The starting design is a 115-residue nanobody that sits with its CDR2 and CDR3 against an SCP2 domain-containing protein from Micromonosporaceae, on a patch made mostly of helices and a neighbouring strand.

Target sequence: MSEATTAFFKDLERRGYEPLLMKTTGTVRFDLHEGAHTTHWFVRIDRGQLRVSREDLKADATIGLSPALFEELAAGRKHGIAASLRGDLTVSGDPRLFVQVERLFPGDPHSRGPRPAFEREVR

Starting nanobody: QLQLVESGGGLVQAGGSMRLSCAASRNIDNYVVGWHRQAPGKQRELVAKIFLYYADYADSVKGRFTISRDNTKNTVYLQMNSLKVEDTAVYYCAAGPLNKPDKYWGQGTQVTVSS

This is the structural model for those sequences.
């Protein structure tokens, strides 16, 4: 499990509240696949309040991806929706919640970070 | 429950351009919308798809085709430039949520590219 992945989720829990998600309630599980091994990160969102755990529980949306791709998303070099369209990650459950959770990542256009490029090819 | 109607197909010379439209009977803002095509004697293949502001393309059409959307009209477009004879096919619009992006299909529009 990468240091960048752990740092992202620890920062998320330390953040505690995300105003961009103030109307969002639900659970999202990230399944990081490393060959035959899968690591789980469970995020509970309650009207913007964030709780992170390592529980392997059923979630309202489940996002499956490689740890390498997760590092790219956490760094803002790639975007989860674009990766989903390329087939680089999978989404099961509620796709609206997947779209909302992208606001937690630095690459999302609704984040407080720099504006993303308008349109460009992303690997 | 969702109806998709393709339009804009027809006959065009190689090197030419054409724009297809896919009109939806309901709001599709949160749906994946894709264009597929099926040439005679071949399997149907994905050409392009769009979700929100993100698009993806088959390698065979990259740089020549552009998918776009107008949410005020519940319509998705496929702009096809530098058309080749091998682009001749029936073009189908498909749409659905992210976890089932091909849930609904239109009936298709013929595109014929002549040399």
């Amino acid at each position: 499990m990468s240091e960048a992945t752990t740092a992202f989720f620890k920062d998320l829990e330390r953040r505690g509240y995300e105003p961009l998600l103030m109307k969002t309630t639900g659970t999202v599980r990230f399944d990081l696949h490393e060959g035959a091994h899968t690591t789980h990160w469970f995020v509970r969102i309650d009207r913007g309040q964030l709780r992170v755990s390592r529980e392997d529980l059923k979630a309202d949306a489940t996002i499956g991806l490689s740890p390498a791709l997760f590092e790219e998303l956490a760094a803002g070099r790639k975007h989860g929706i674009a990766a989903s369209l390329r087939g680089d990650l999978t989404v099961s459950g509620d796709p609206r919640l997947f779209v909302q959770v992208e606001r937690l990542f630095p690459g999302d256009p609704h984040s407080r970070g720099p504006r993303p490029a308008f349109e460009r090819e992303v690997r | 429950q969702l109806q998709l109607v393709e339009s804009g197909g027809g006959l065009v010379q190689a090197g030419g351009s054409m724009r297809l439209s896919c009109a939806a009977s309901r709001n599709i803002d949160n749906y994946v919308v894709g264009w597929h095509r099926q040439a005679p004697g071949k399997q149907r293949e994905l050409v392009a798809k769009i979700f929100l502001y993100y698009a993806d393309y088959a390698d065979s059409v990259k740089g020549r085709f552009t998918i776009s959307r107008d949410n005020t009209k519940n319509t998705v477009y496929l702009q096809m430039n530098s058309l080749k004879v091998e682009d001749t096919a029936v073009y189908y619009c498909a749409a659905g949520p992210l976890n089932k992006p091909d849930k609904y299909w239109g009936q298709g529009t013929q595109v014929t590219v002549s040399s």

Numbering runs sequentially along each chain and follows no antibody scheme. In CDR2, K49 lies against target L85 and hydrogen-bonds to its backbone, F51 covers target I81, L85 and V99, and Y54 hydrogen-bonds to target H79 while resting on H79, I81 and A82. In CDR3, L98 meets target V91 and F98, and N99 hydrogen-bonds to the backbone of target G93. These structures, and every verdict on whether binding rises, falls or holds, are computed rather than measured. Each candidate is built on, and compared with, the best design so far, the parent sequence.

Y54→R on the binder puts predicted binding below that of the parent sequence. The tyrosine offers a hydrogen bond to target H79 and a flat ring to I81 and A82, whereas the arginine variant cannot be placed with confidence. A flexible, charged side chain is probably a poor substitute on this partly nonpolar surface.

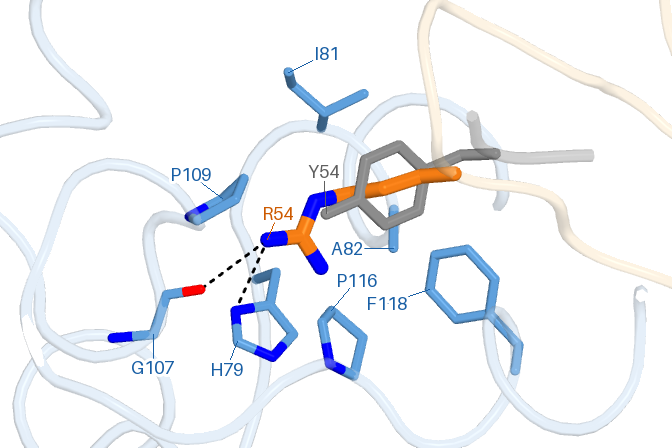
Y54→R near target H79, I81 and A82, with the old side chain in gray, the new one in orange and target residues in blue. Dashes in these pictures mark polar contacts in a single prediction; a bond that most other predictions lack is treated as absent in the text.

For the V32→M variant, the computed result is a loss of binding. V32, in CDR1, only grazes target L85. A longer side chain could in principle extend that contact, but no reliable pose emerges, so perhaps there is too little room for methionine.

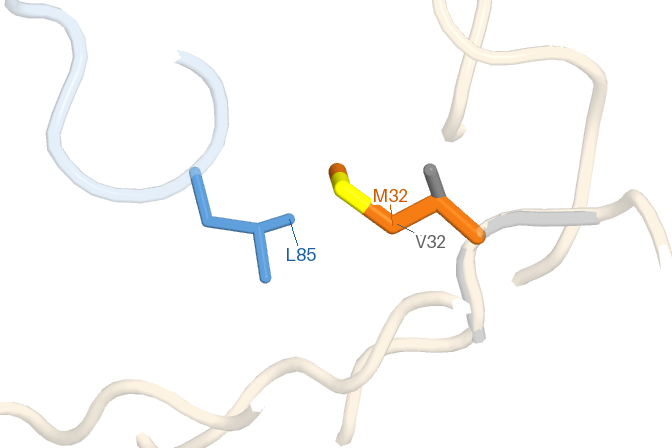
V32→M beside target L85, with the variant laid onto the parent's pose.

After V32→K + N99→V, the binder is predicted to bind more loosely. Lysine brings a charge to a position next to the hydrophobic target L85, and valine lacks the amide with which N99 can bond to the G93 backbone of the target. Either could hurt, and the pose is too uncertain to say more.

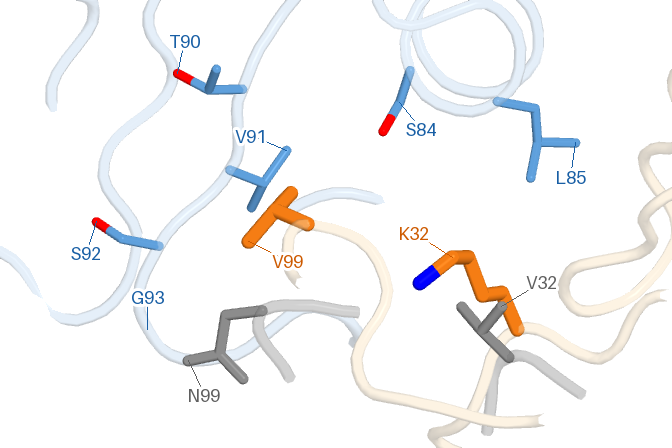
V32→K and N99→V with target L85, V91, S92 and G93.

With V32→T + L98→Y + N99→G, modelled binding is down against the parent sequence. The light touch on target L85, the leucine against target V91 and F98, and the bond to target G93 are all put in question at once. No dependable pose results, and the loss cannot be assigned to one mutation.

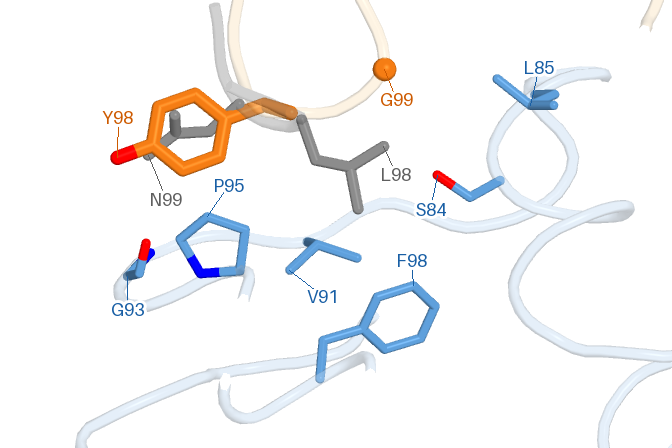
L98→Y and N99→G near target V91, G93 and F98, with the variant laid onto the parent's pose.

For N30→Y + D56→Y, the prediction is a large gain in binding. N30 in CDR1 has no steady partner, but Y30 reaches target P95, R96 and V99. In CDR2, D56 only brushes target L85 and R86, while Y56 lies against R86. Aromatic rings suit both proline and the long arginine side chain, so each tyrosine plausibly adds buried surface, though their shares are not separated here. This candidate becomes the parent sequence.

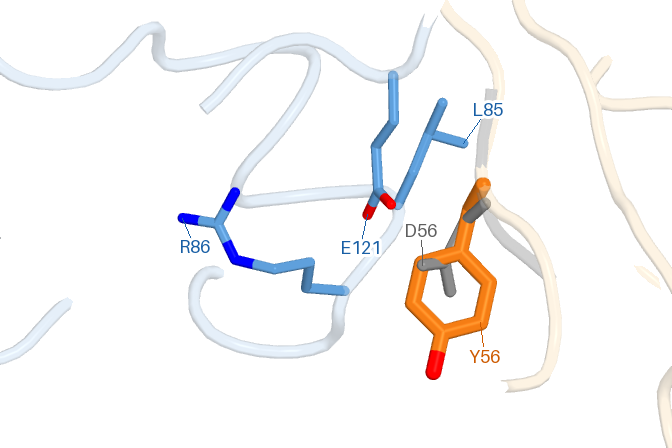
D56→Y with target L85, R86 and E121.

After Y30→T + F51→S, the binder is expected to hold far more loosely. T30 makes none of the tyrosine's contacts with target P95, R96 and V99, and S51 keeps target L85 but gives up I81 and V99. Binder Y54 also loses its hydrogen bond to target H79. Binder L52 picks up target I81 and N99 bonds to the target G93 backbone, but that seems small compensation for two missing rings.

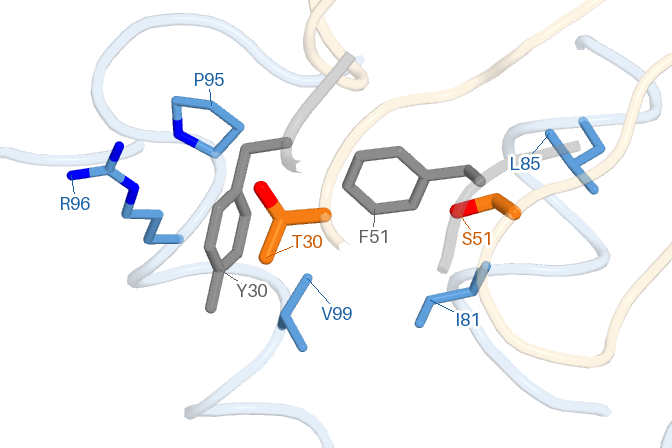
Y30→T and F51→S with target I81, L85, P95, R96 and V99.

Y53→F + Y56→D brings predicted binding down. Binder position 53 has no steady contact with either ring, while aspartate at 56 trades the packing against target R86 for a glancing touch on L85 and R86. That is the likelier cause, and it suggests that an opposite charge near the arginine is not enough to engage it.

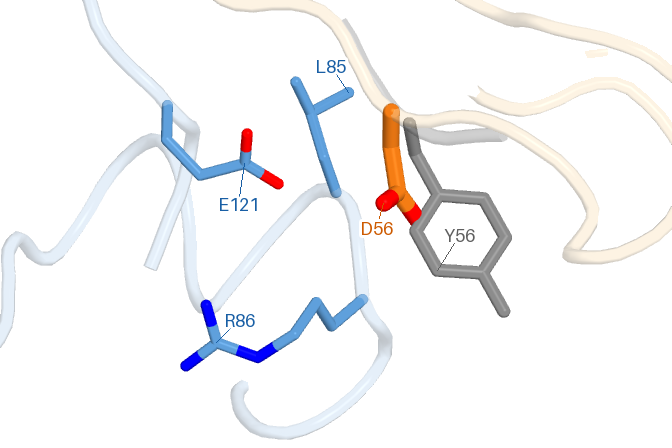
Y56→D with target L85, R86 and E121.

The Y30→D + A55→M + N99→I candidate shows a large computed loss, and its placement is unreliable. In the parent, A55 only skims target L85 and E121, and N99 only skims target V91 and S92. The most obvious casualty is the Y30 ring on target P95, R96 and V99, although added bulk at 55 or the isoleucine may also cost something.

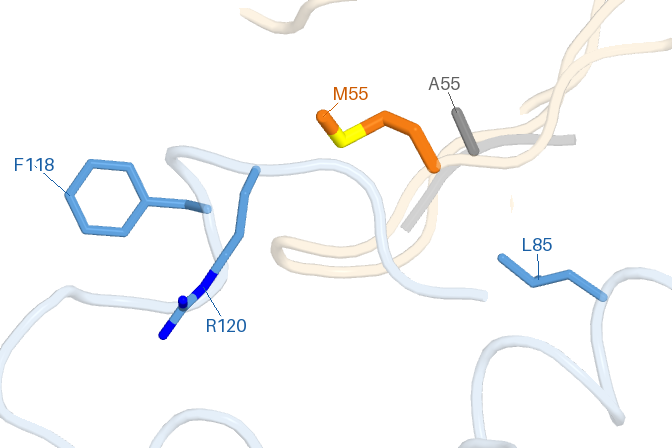
A55→M with target L85, F118 and R120.

After Y30→I + K49→V + L52→A, binding is predicted to be much weaker, with no trustworthy pose. Every residue replaced touches the target: Y30 at P95, R96 and V99, K49 at L85, and L52 at V99. The smaller side chains presumably cover less surface, and valine cannot supply the lysine's hydrogen bond to the L85 backbone.

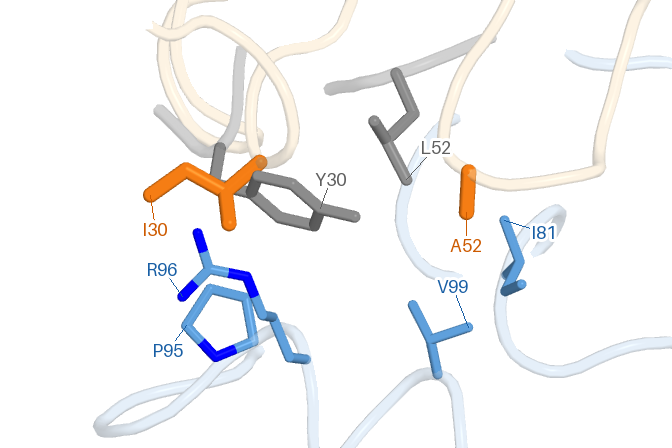
Y30→I and L52→A with target I81, P95, R96 and V99.

Y53→L + Y54→L + Y57→R, all in CDR2, sends modelled binding sharply down. Of these tyrosines only Y54 steadily engages the target, lying on H79 and I81 and hydrogen-bonding to H79. Leucine cannot make that bond, which may explain part of the loss, but the complex is poorly defined and the other mutations could disturb the loop.

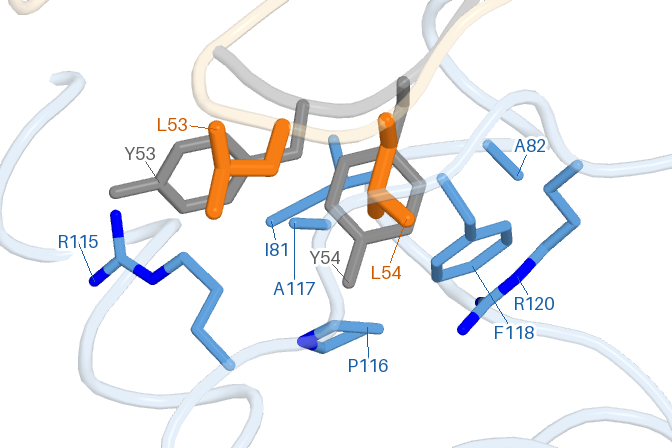
Y53→L and Y54→L with target I81, A82, F118 and R120.

For Y30→W + Y57→F, predicted binding is about level with the parent sequence, which is retained. Tryptophan covers target P95, R96 and V99 as tyrosine does, and binder position 57 makes no steady contact either way. The patch appears to accept another broad side chain without rewarding the extra size.

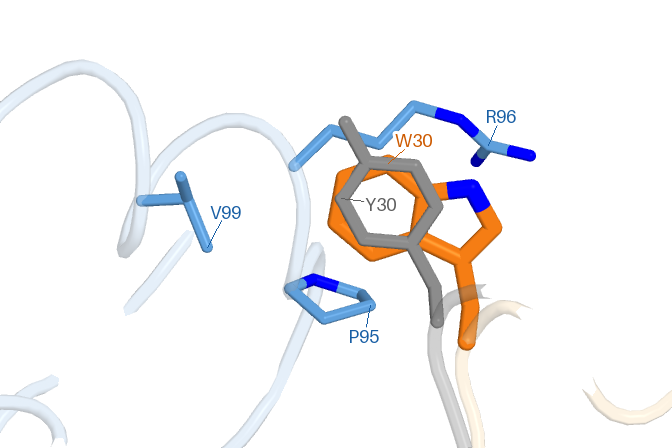
Y30→W with target P95, R96 and V99.

After L52→I + Y56→D + P97→E, the binder is expected to bind about as before, and the parent stays. D56 again gives up target R86, and E97 in CDR3, like the proline, has no steady partner. However, I52 adds target I81 to its V99 contact, and binder Y53 now meets target I81 and P109 and hydrogen-bonds to D108. These additions may offset the missing ring at 56.

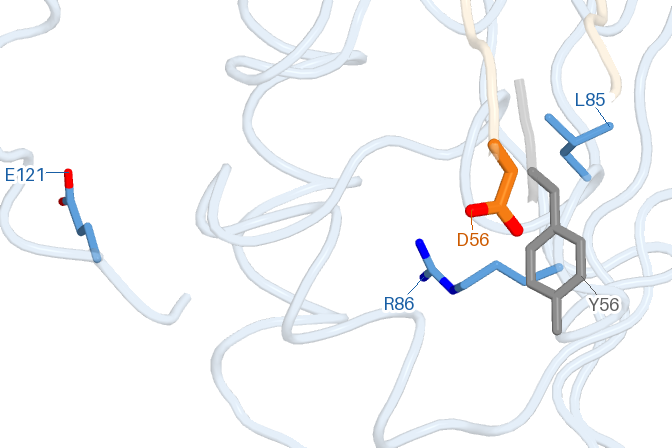
Y56→D near target L85, R86 and E121.

K49→I alone takes predicted binding far down and leaves no convincing pose. Lysine does two jobs at target L85, laying its aliphatic stem against the residue and donating a hydrogen bond to the backbone. Isoleucine is hydrophobic but shorter, branched and without a side-chain donor, so nonpolar character alone seems insufficient here.

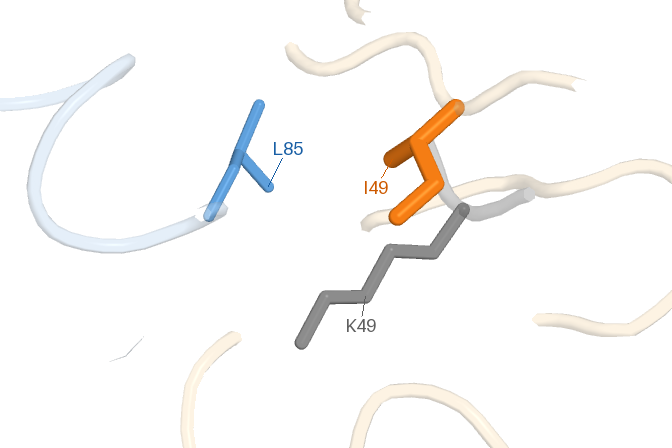
K49→I beside target L85.

For L52→W + Y53→G + P97→E, the computed result is a gain. W52 keeps the contact with target V99 and adds a backbone hydrogen bond to target R120, which G53 just touches, while E97 has no steady contact. The pose shifts, and binder F51 now reaches target F98. Glycine may give the loop freedom to seat the larger ring, but no single mutation can be credited. All three pass into the new parent sequence.

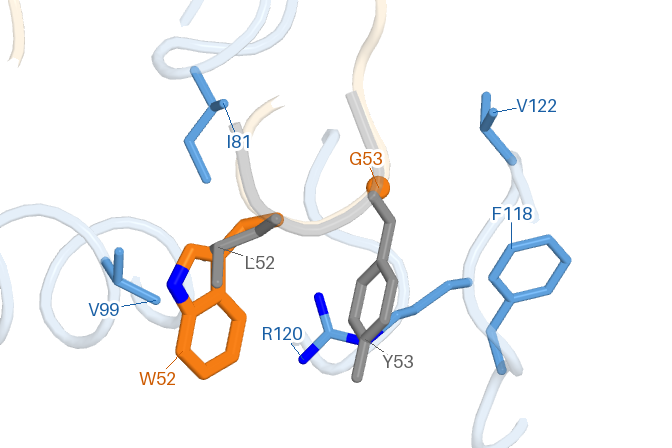
L52→W and Y53→G with target I81, V99, F118 and R120.

After A55→W, the binder is predicted to bind far more loosely. Alanine here only grazes target L85 and V122. Tryptophan spreads over target E119, R120 and E121, near the C-terminus, yet binder F51 loses target F98. The bulky ring probably buys peripheral contact at the expense of the fit in the hydrophobic centre.

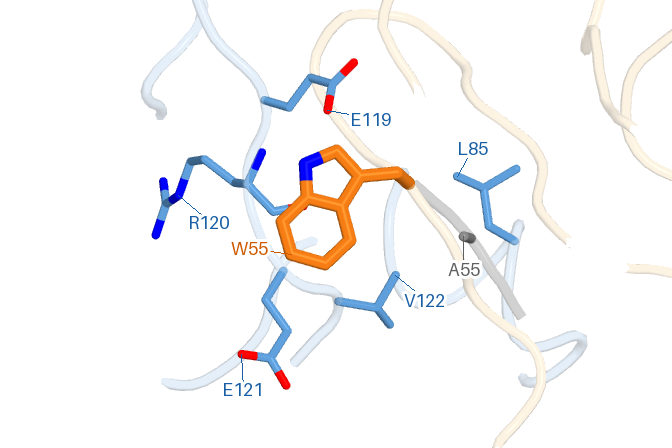
A55→W with target L85, E119, R120 and E121.

Y30→M + N99→D leaves modelled binding roughly flat and is not carried forward. The pose shifts, with M30 holding target P95 and R96 but not V99. In this parent, binder N99 hydrogen-bonds to the backbone of target L89 and V91 and rests on T90, whereas D99 merely brushes V91 and S92. The contacts do not explain why losing those bonds costs so little.

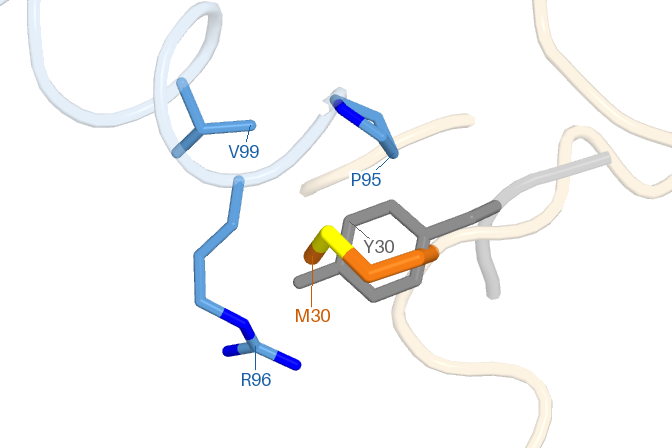
Y30→M with target P95, R96 and V99.

For K49→A, the prediction is a loss relative to the parent sequence. The hydrogen bond to the target L85 backbone disappears, alanine scarcely reaches target I81 and L85, and the nanobody adopts a different pose. Together with the isoleucine result, this suggests that the lysine's reach and polar tip help set the binder's position.

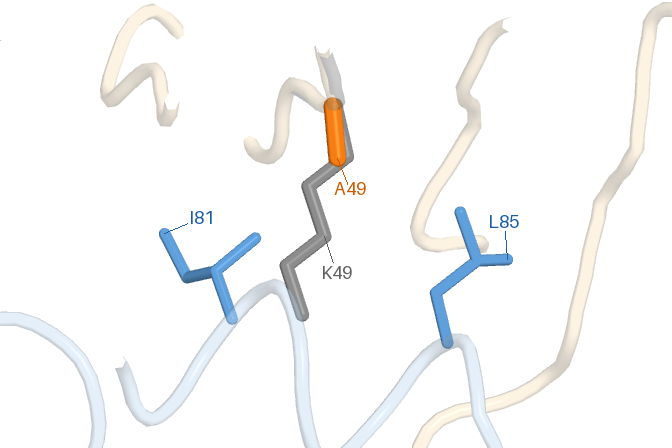
K49→A with target I81 and L85, with the parent binder laid onto the new pose.

After L98→Y, binding is expected to be much weaker. Locally the tyrosine looks attractive, keeping target V91 and F98, adding P95 and hydrogen-bonding to S84. Elsewhere, though, binder Y30 loses target V99 and binder F51 loses target F98. The larger side chain may act as a wedge that eases the other loops off the surface.

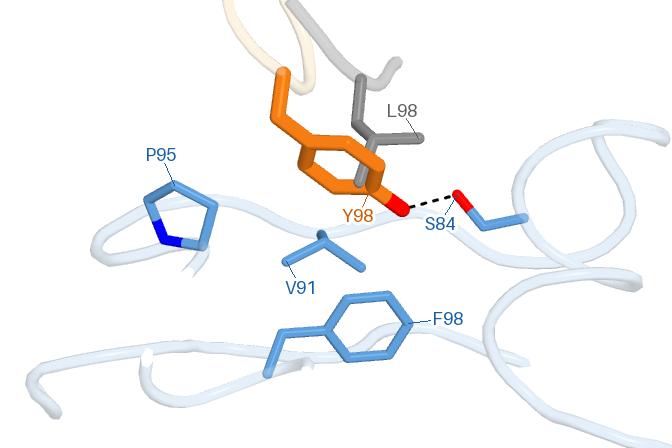
L98→Y with target S84, V91, P95 and F98.

D102→P on the binder moves predicted binding up, and the mutation is kept. Neither residue at this CDR3 position makes steady contact with the target, so direct contacts do not account for the gain. Proline may stiffen the loop in a useful shape, or removing the charge may help.

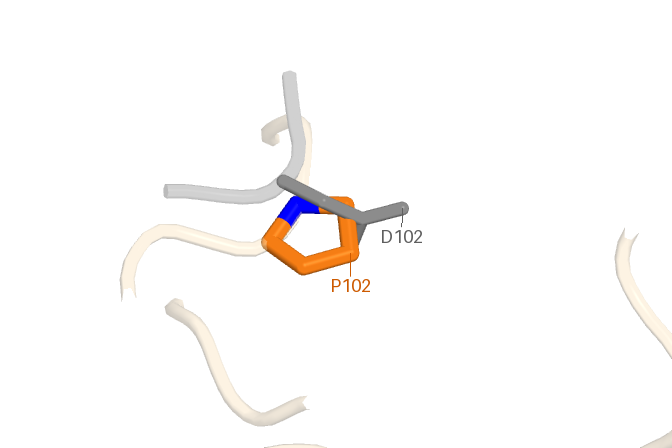
D102→P, with no target residue close enough to be drawn.

This last candidate is the best of the series, and its predicted binding is far better than that of the start. It carries N30→Y + L52→W + Y53→G + D56→Y + P97→E + D102→P, and its interface is modelled with confidence.

Final nanobody: QLQLVESGGGLVQAGGSMRLSCAASRNIDYYVVGWHRQAPGKQRELVAKIFWGYAYYADSVKGRFTISRDNTKNTVYLQMNSLKVEDTAVYYCAAGELNKPPKYWGQGTQVTVSS

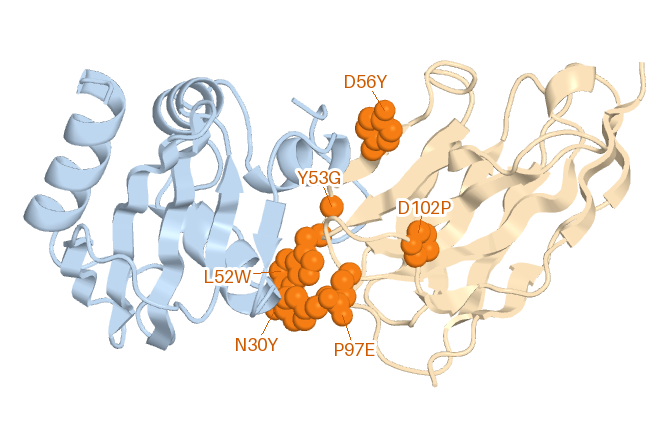
The whole final complex, with the target in pale blue, the binder in pale orange and the side chains that differ from the start as orange spheres.

For this target, the predictions favor a binder that covers the hydrophobic surface of I81, L85, V91, F98 and V99. The centre is carried by a phenylalanine at binder position 51 and a leucine at 98, with a compact valine at 32 against target L85 and a tryptophan at 52, accompanied by glycine at 53, against target V99. Around the rim they favor broad side chains: tyrosine at 30 over target P95 and R96, where tryptophan and methionine also appear tolerated, tyrosine at 54 to bond with target H79, and tyrosine at 56 along target R86. Lysine is preferred at 49, where it both packs against target L85 and bonds to its backbone. Binder N99 ends up hydrogen-bonded to target S84 and the backbone of L89 and V91 but seems more negotiable, and proline at 102 is favored without steady target contact.

The predictions argue against shortening binder K49, putting arginine at 54 or methionine at 32, and against combinations that leave small side chains at 30 or 51. They also disfavor tryptophan at 55 and tyrosine at 98, where new local contacts come with lost packing in the centre of the interface.